Side-chain substitutions in a minibinder against ribonuclease VapC

The starting design is a 65-residue helical minibinder that lays its second helix against the bacterial ribonuclease VapC. All structures and outcomes here are computed predictions, untested by experiment.

Target sequence: MYLVDTNVISEARKGRKANPGVNRFFKDTAAAGTPLFISVITVGEIRRGIELMRHRGDLPQMRRLETWLEKLLADFGEQVLEFGREEAQIWGRLCVPHPENAIDKQIAAIALTRDLTLVTRNTSHFSRLGPVIVNPFDPA

Starting binder sequence: MGEIERELRALIASGKPNPSAFYYIFFFVSGDSNDDLSEEDKAELRRLYEELKRVYEEHIRRLRQ

Predicted complex (target, then binder):
């Protein structure tokens, strides 16, 4: 079962023009029927990007991304994994002695709690944190 | 464009699309790369996606009863 990181979701939104490995990952996952999830942390990161566009005045792109996020949540809300008390305990452990990349460590905590394979471009951000990692951006 | 339409119709016909197939289609239908499609083609893709959504929701409802 997969937990898909924000960078993979952002790439997938490009559709036909997305990285071929990313598109192949989703196609193969669909053919196999493998359960696929996103985290509430990814939802928050996408919203942060929307608010940055709003702050900078890029309102057309902000509205497109906001509409897209609303559709994603409406259609796949049950596949959005929460960050709760169990994840918070694991997250605290992951942040010591190295507190950097705290948001990525929250996503890793969700993957660990639910024994999910983490799908991400940033393998170095998650190395030694515990989850099994897949990087779909590798050249085919 | 023809491949994604064929996949959509196949999933609708199956009556039991899995969530991963739904994500895959969602990204292709909702993606930014569709700007080169006619408004008619975009509308057809949206219609097929909404039909797939109804089929998926009915399938899940049956599984939960």

Aromatic side chains on binder helix 2 meet a hydrophobic patch that includes target Phe26, Leu36, Trp68, Leu72 and Phe76. The binder's next loop runs along target Arg13 to Lys17. Glutamates on helix 1 pair with target Lys27, while helix 3 reaches target Asp75.

Does F27Q+D32E weaken or strengthen the predicted association? It weakens it. Binder Phe27 originally rests on target Ala12, Phe26 and Trp68, and binder Asp32 pairs with target Arg13. The mutant cannot be placed reliably, so its contacts are unknown, but a polar glutamine probably suits the hydrophobic patch poorly.

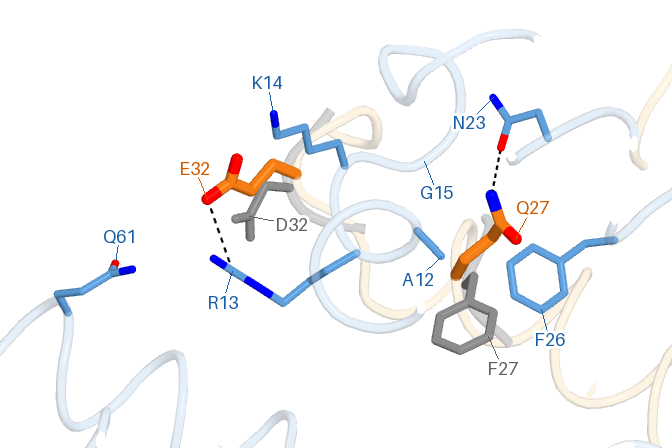
F27Q+D32E near target Ala12, Arg13 and Phe26, with old side chains gray, new ones orange and target residues blue. In every panel, a dashed line is a polar contact in that particular model; the description keeps to bonds found in a majority of the models.

Would P19K+Y23L disrupt binding? No, predicted binding is greatly enhanced, and this becomes the best design so far. Where proline only grazes target Phe76 and Gln79, binder Lys19 lies against both and hydrogen-bonds to the backbone of target Asp75. Binder Leu23 keeps the tyrosine's contact with target Phe76 but gives up Leu36 and Gln79. Either the added contacts or the removal of a hydroxyl from the patch could contribute.

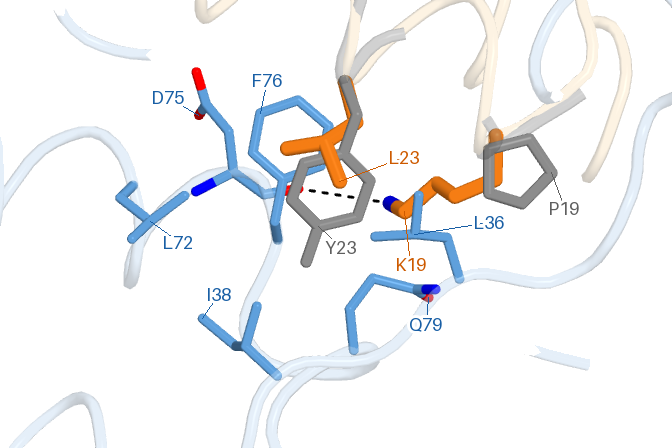
P19K+Y23L near target Leu36, Asp75, Phe76 and Gln79.

Would adding F28M give a better binder? Yes, it is predicted to, and it is carried forward. Methionine touches target Gly15 and Arg16 just as phenylalanine does, so the contacts do not explain the gain. A flexible chain may fit this target loop more comfortably.

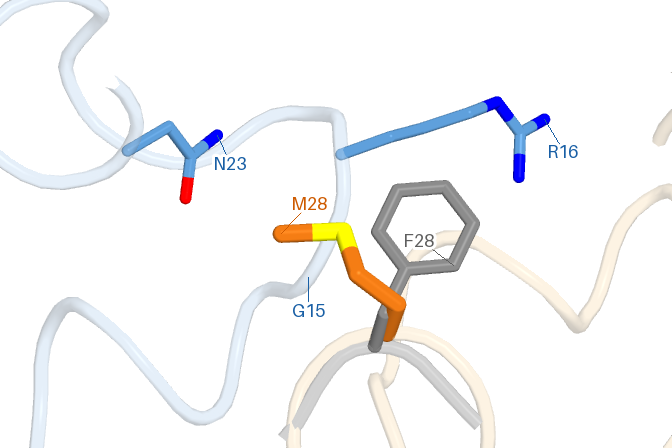
F28M beside target Gly15, Arg16 and Asn23.

Consider E7K+N18E. Does it raise, lower or preserve predicted binding? It lowers it sharply. Binder Lys7 puts a positive charge beside target Lys27 in place of a salt bridge, which is probably repulsive. Binder position 18 also trades a hydrogen bond to the backbone of target Ala30 for contact with target Gly33.

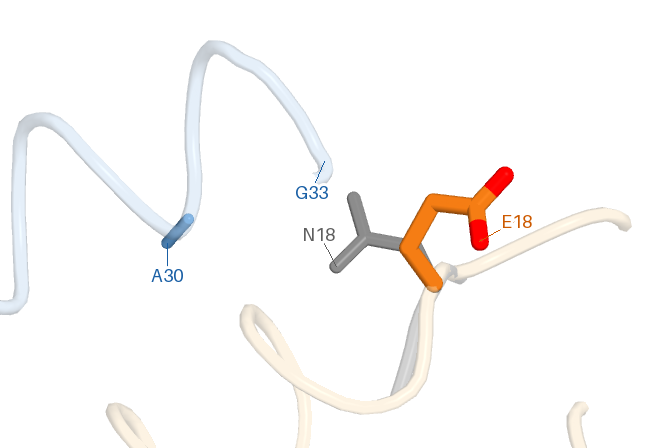
N18E beside target Ala30 and Gly33.

Is A21V+D36E an improvement or a regression? A regression in predicted binding. Binder position 21 still touches target Ala30, but Glu36 pairs only with target Lys17, whereas aspartate also reaches Arg16. Binder Ser20 loses contact with target Thr29 too. Either substitution could be responsible.

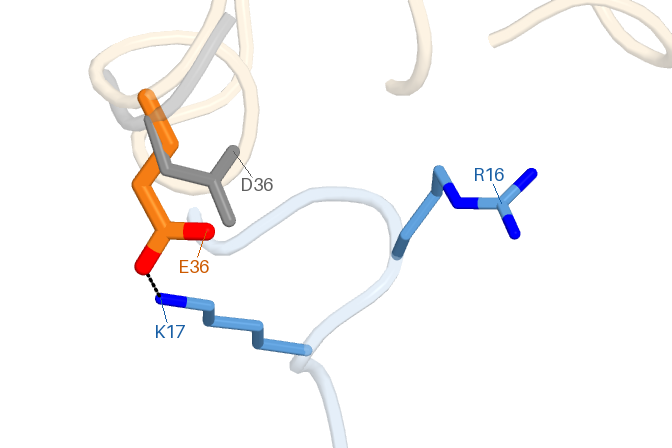
D36E with target Arg16 and Lys17.

Would D35E+Y49K outcompete the best design so far? No, it is expected to lose by a wide margin. Binder Tyr49 lies against target Lys71 and hydrogen-bonds to Asp75, which lysine hardly reaches despite its complementary charge. Binder position 35 loses its salt bridge to target Arg64, and other binder links to target Trp68 and Lys71 disappear.

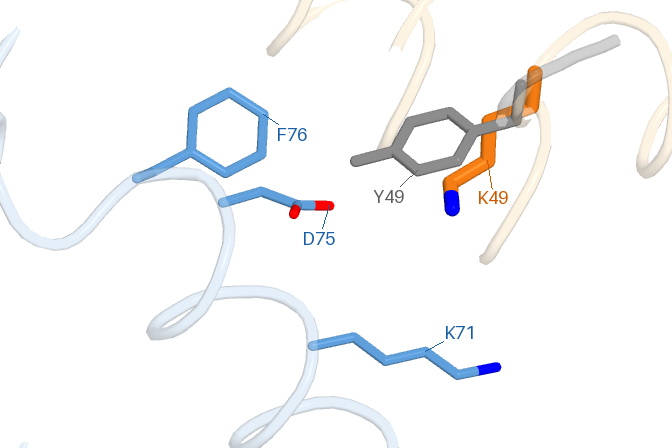
Y49K near target Lys71, Asp75 and Phe76.

Does S20W+S33Q weaken or strengthen the modelled association? It weakens it greatly. Binder Trp20 spreads over target Gly33 to Leu36 but lacks serine's hydrogen bond to the backbone of target Thr34. Binder Gln33 keeps the backbone bond to target Lys14 while losing the bonds to Arg16. Touching more of the target need not mean fitting it better.

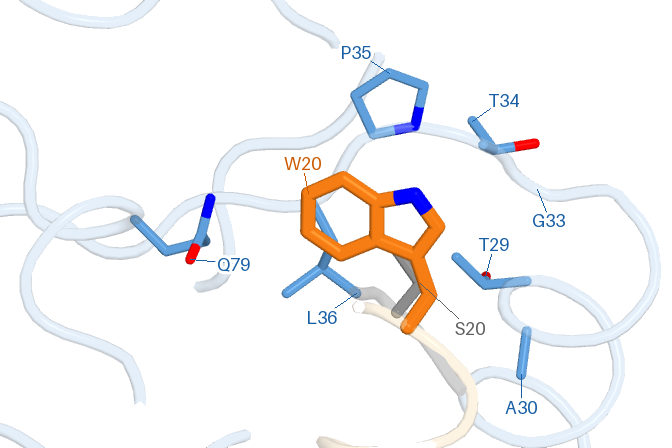
S20W among target Ala30, Gly33, Thr34, Pro35 and Leu36.

Would Y24F+D32E disrupt binding? No, predicted binding looks undisturbed, though the pair is not kept. Binder Phe24 covers target Phe26, Lys27 and Ala30 as tyrosine does, so the hydroxyl seems dispensable. Binder Glu32 preserves the backbone bond and salt bridge to target Arg13, which points to F27Q as the likelier problem in the first mutant.

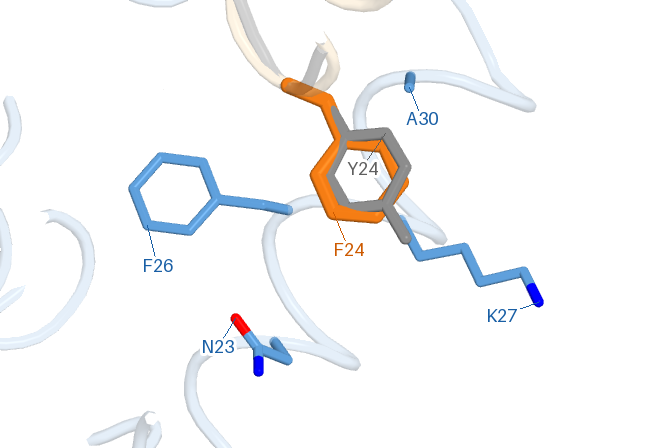
Y24F beside target Phe26, Lys27 and Ala30.

Would Y24E+D36E give a better binder? No, it is predicted to give a much worse one. Without the ring, binder position 24 retains target Phe26 but loses Lys27 and Ala30, and binder Glu36 again misses target Arg16. A charge beside the hydrophobic patch plausibly adds to the cost.

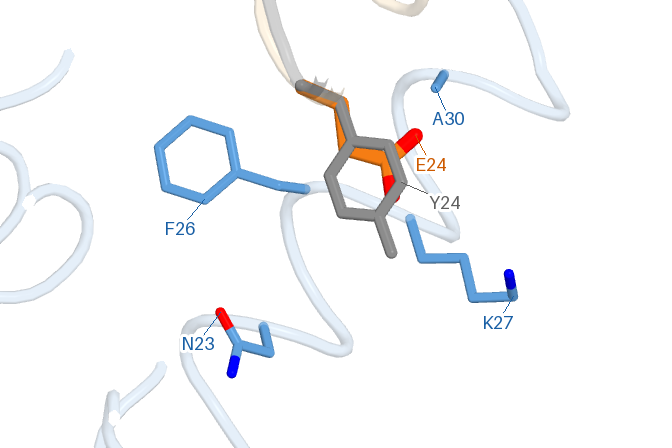
Y24E beside target Phe26, Lys27 and Ala30.

Consider N18T. Does it raise, lower or preserve predicted binding? It preserves it, and asparagine stays. Threonine touches target Gly33 and gives up the hydrogen bond to target Ala30, suggesting that this bond matters little.

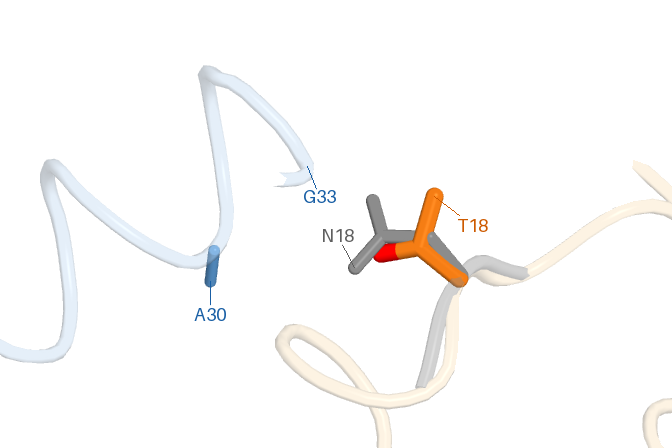
N18T with target Ala30 and Gly33.

Is S30A+Y49H an improvement or a regression? It is a predicted regression. Binder Ala30 cannot make serine's hydrogen bond to target Trp68, and His49 only brushes target Asp75, losing the tyrosine's bond and packing. Binder Phe22 and Phe26 also lose contact with target Phe76, so the cost may be spread across several sites.

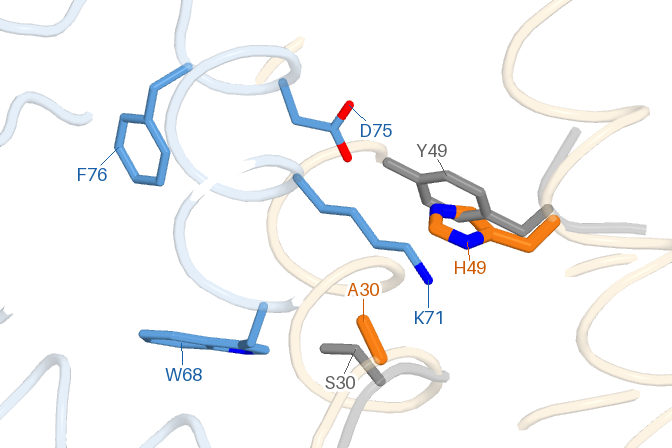
S30A+Y49H near target Trp68, Lys71, Asp75 and Phe76.

Would E7D outcompete the best design so far? Probably not, as they are computed to be evenly matched, and glutamate stays. The shorter aspartate scarcely reaches target Lys27, so this salt bridge appears expendable. The setback with E7K+N18E therefore more likely reflects the charges introduced than the bonds removed.

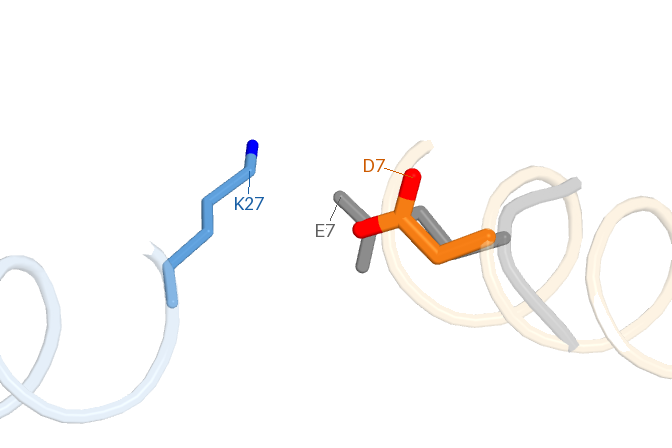
E7D near target Lys27.

Does N18E+F22Y weaken or strengthen the predicted association? It weakens it. Binder Tyr22 touches target Phe76 as phenylalanine does, and Glu18 shifts from target Ala30 to Gly33 like the tolerated threonine. These contacts leave the loss unexplained, though the added charge or hydroxyl may be unfavorable.

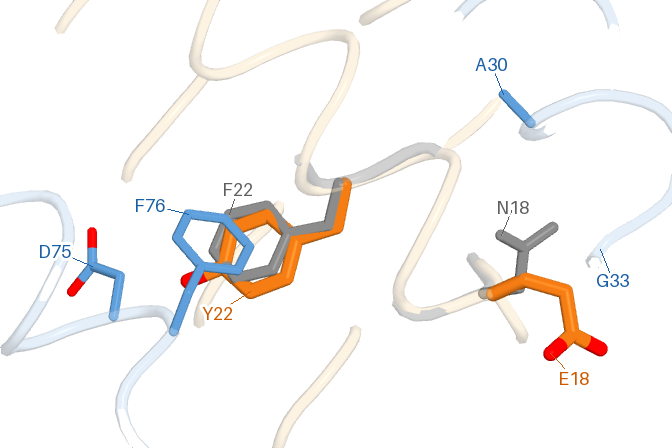
N18E+F22Y near target Ala30, Gly33, Asp75 and Phe76.

Would F26P+S33D disrupt binding? Yes, predicted binding suffers severely, and no dependable bound arrangement emerges. Before the change, binder Phe26 sits among target Trp68, Lys71, Leu72 and Phe76, while binder Ser33 hydrogen-bonds to target Lys14 and Arg16. Proline removes the ring and probably distorts helix 2, although aspartate may contribute too.

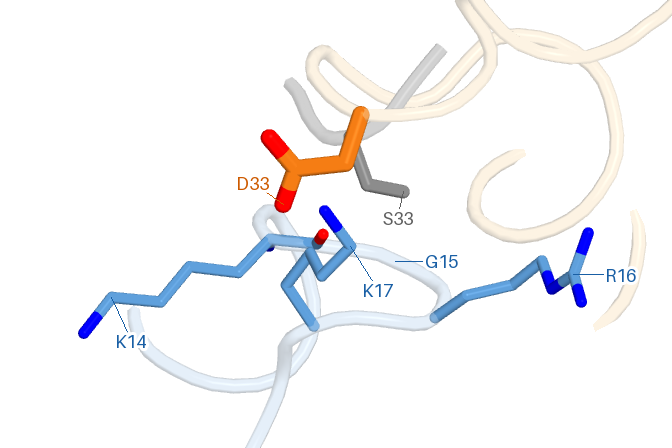
S33D beside target Lys14, Gly15, Arg16 and Lys17.

Would K19F give a better binder? No, the prediction is a worse one. Phenylalanine keeps contact with target Phe76 and Gln79 and adds Leu36, but loses the hydrogen bond to the backbone of target Asp75. Binder Ala21 and Tyr24 also slip off target Ala30. Lysine's polar tip seems more useful here than extra hydrophobic bulk.

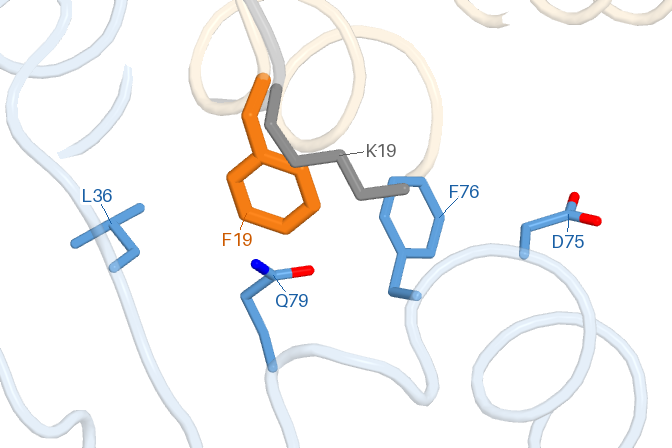
K19F among target Leu36, Asp75, Phe76 and Gln79.

Consider L23F+F27L. Does it raise, lower or preserve modelled binding? It preserves it, and the pair is not adopted. Binder Phe23 extends beyond target Phe76 to Ile9, Phe26, Leu36 and Leu72, while binder Leu27 keeps target Ala12 and Phe26 but loses Trp68. Packing gained at one position may offset that lost a helical turn away.

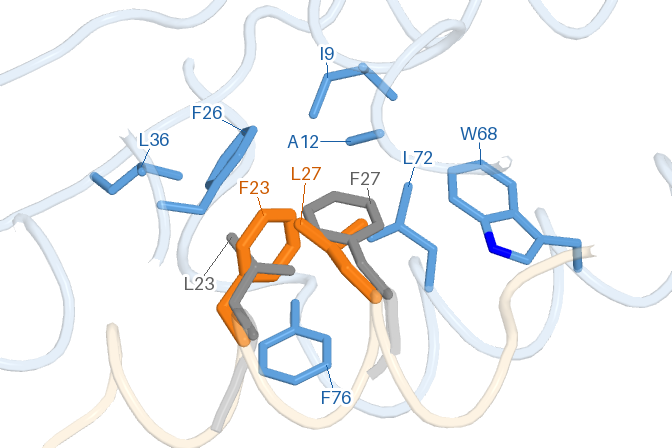
L23F+F27L among target Ile9, Ala12, Phe26, Trp68 and Phe76.

Is F22L+S33G an improvement or a regression? An improvement in predicted binding, and both substitutions are carried forward. Binder Leu22 maintains contact with target Phe76. Binder Gly33 sheds serine's side-chain bonds but keeps its backbone bonds to target Lys14 and Arg16, and binder Met28 gains target Asn23. Glycine may let the loop settle with less strain, but neither substitution is tested alone.

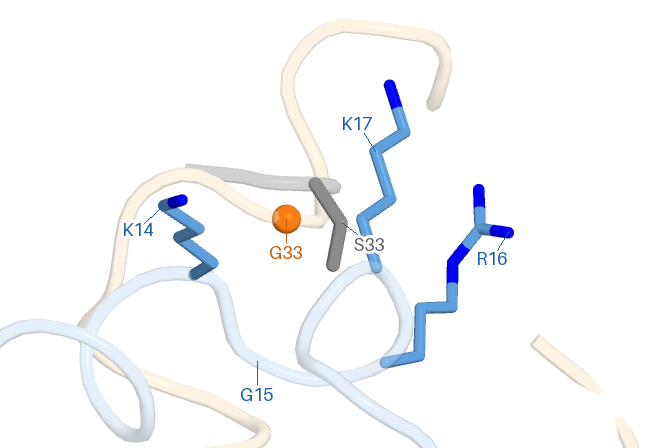
S33G beside target Lys14, Gly15, Arg16 and Lys17.

Would F26L+D36E outcompete the best design so far? No, it is expected to lose heavily. Binder Leu26 holds target Leu72 and Phe76 but lacks the ring's reach to Trp68 and Lys71. Binder Glu36 this time keeps the salt bridge to target Arg16 and adds one to Lys17, leaving the lost packing as the visible defect.

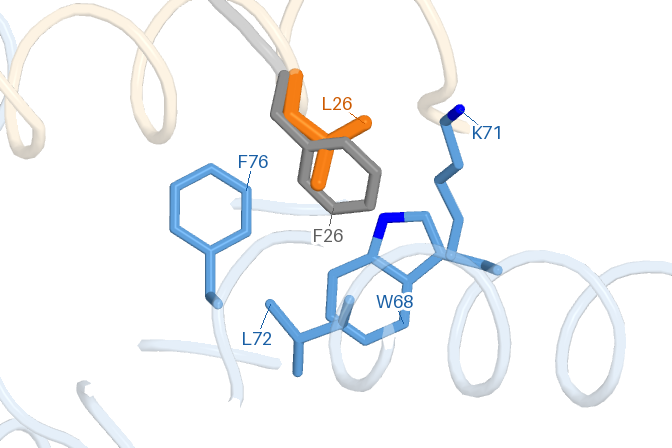
F26L among target Trp68, Lys71, Leu72 and Phe76.

Does F26L alone weaken or strengthen the predicted association? It weakens it, though less than the pair does. The same contacts with target Trp68 and Lys71 vanish, supporting a role for the ring. D36E apparently adds to the damage in the pair, for reasons its contacts do not reveal.

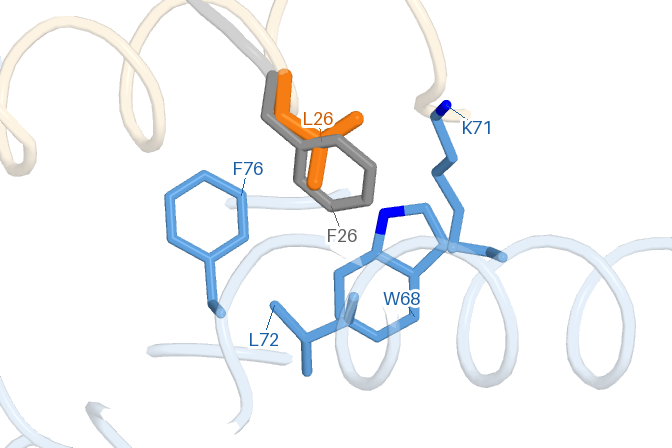
F26L with target Trp68, Lys71, Leu72 and Phe76.

The best design overall is P19K+F22L+Y23L+F28M+S33G. It has a confidently modelled interface and is predicted to bind far better than the start.

Final binder sequence: MGEIERELRALIASGKPNKSALLYIFFMVSGDGNDDLSEEDKAELRRLYEELKRVYEEHIRRLRQ

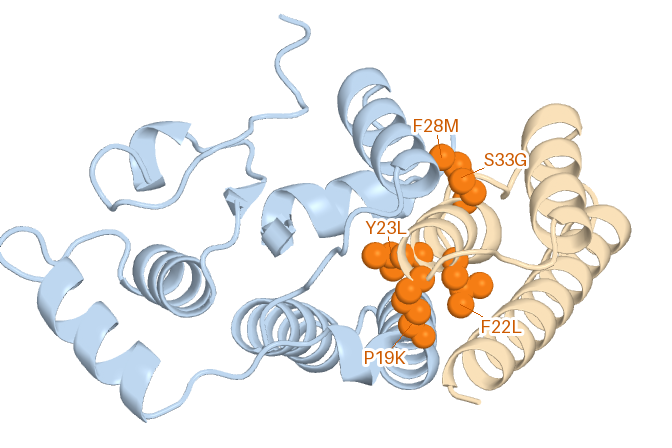
The whole final complex, with the target pale blue, the binder pale orange and side chains that differ from the start as orange spheres.

For this target, the predictions favor a hydrophobic face on binder helix 2: phenylalanine at 26, an aromatic ring at 24, methionine at 28, and leucine or phenylalanine at 22, 23 and 27 in the combinations tried. Around that face, they favor binder Lys19 and Tyr49 for hydrogen bonds to target Asp75, and a small serine at 20. In the binder loop, they favor an acidic residue at 32, glycine at 33 and aspartate at 36, facing the target's basic stretch from Arg13 to Lys17.

The predictions argue directly against leucine at binder position 26 and phenylalanine at 19. Less certainly, because the evidence comes from paired substitutions, they discourage polar residues or proline in the middle of the hydrophobic face, bulk at binder position 20, glutamate at 18 or 36, and a positive charge facing target Lys27.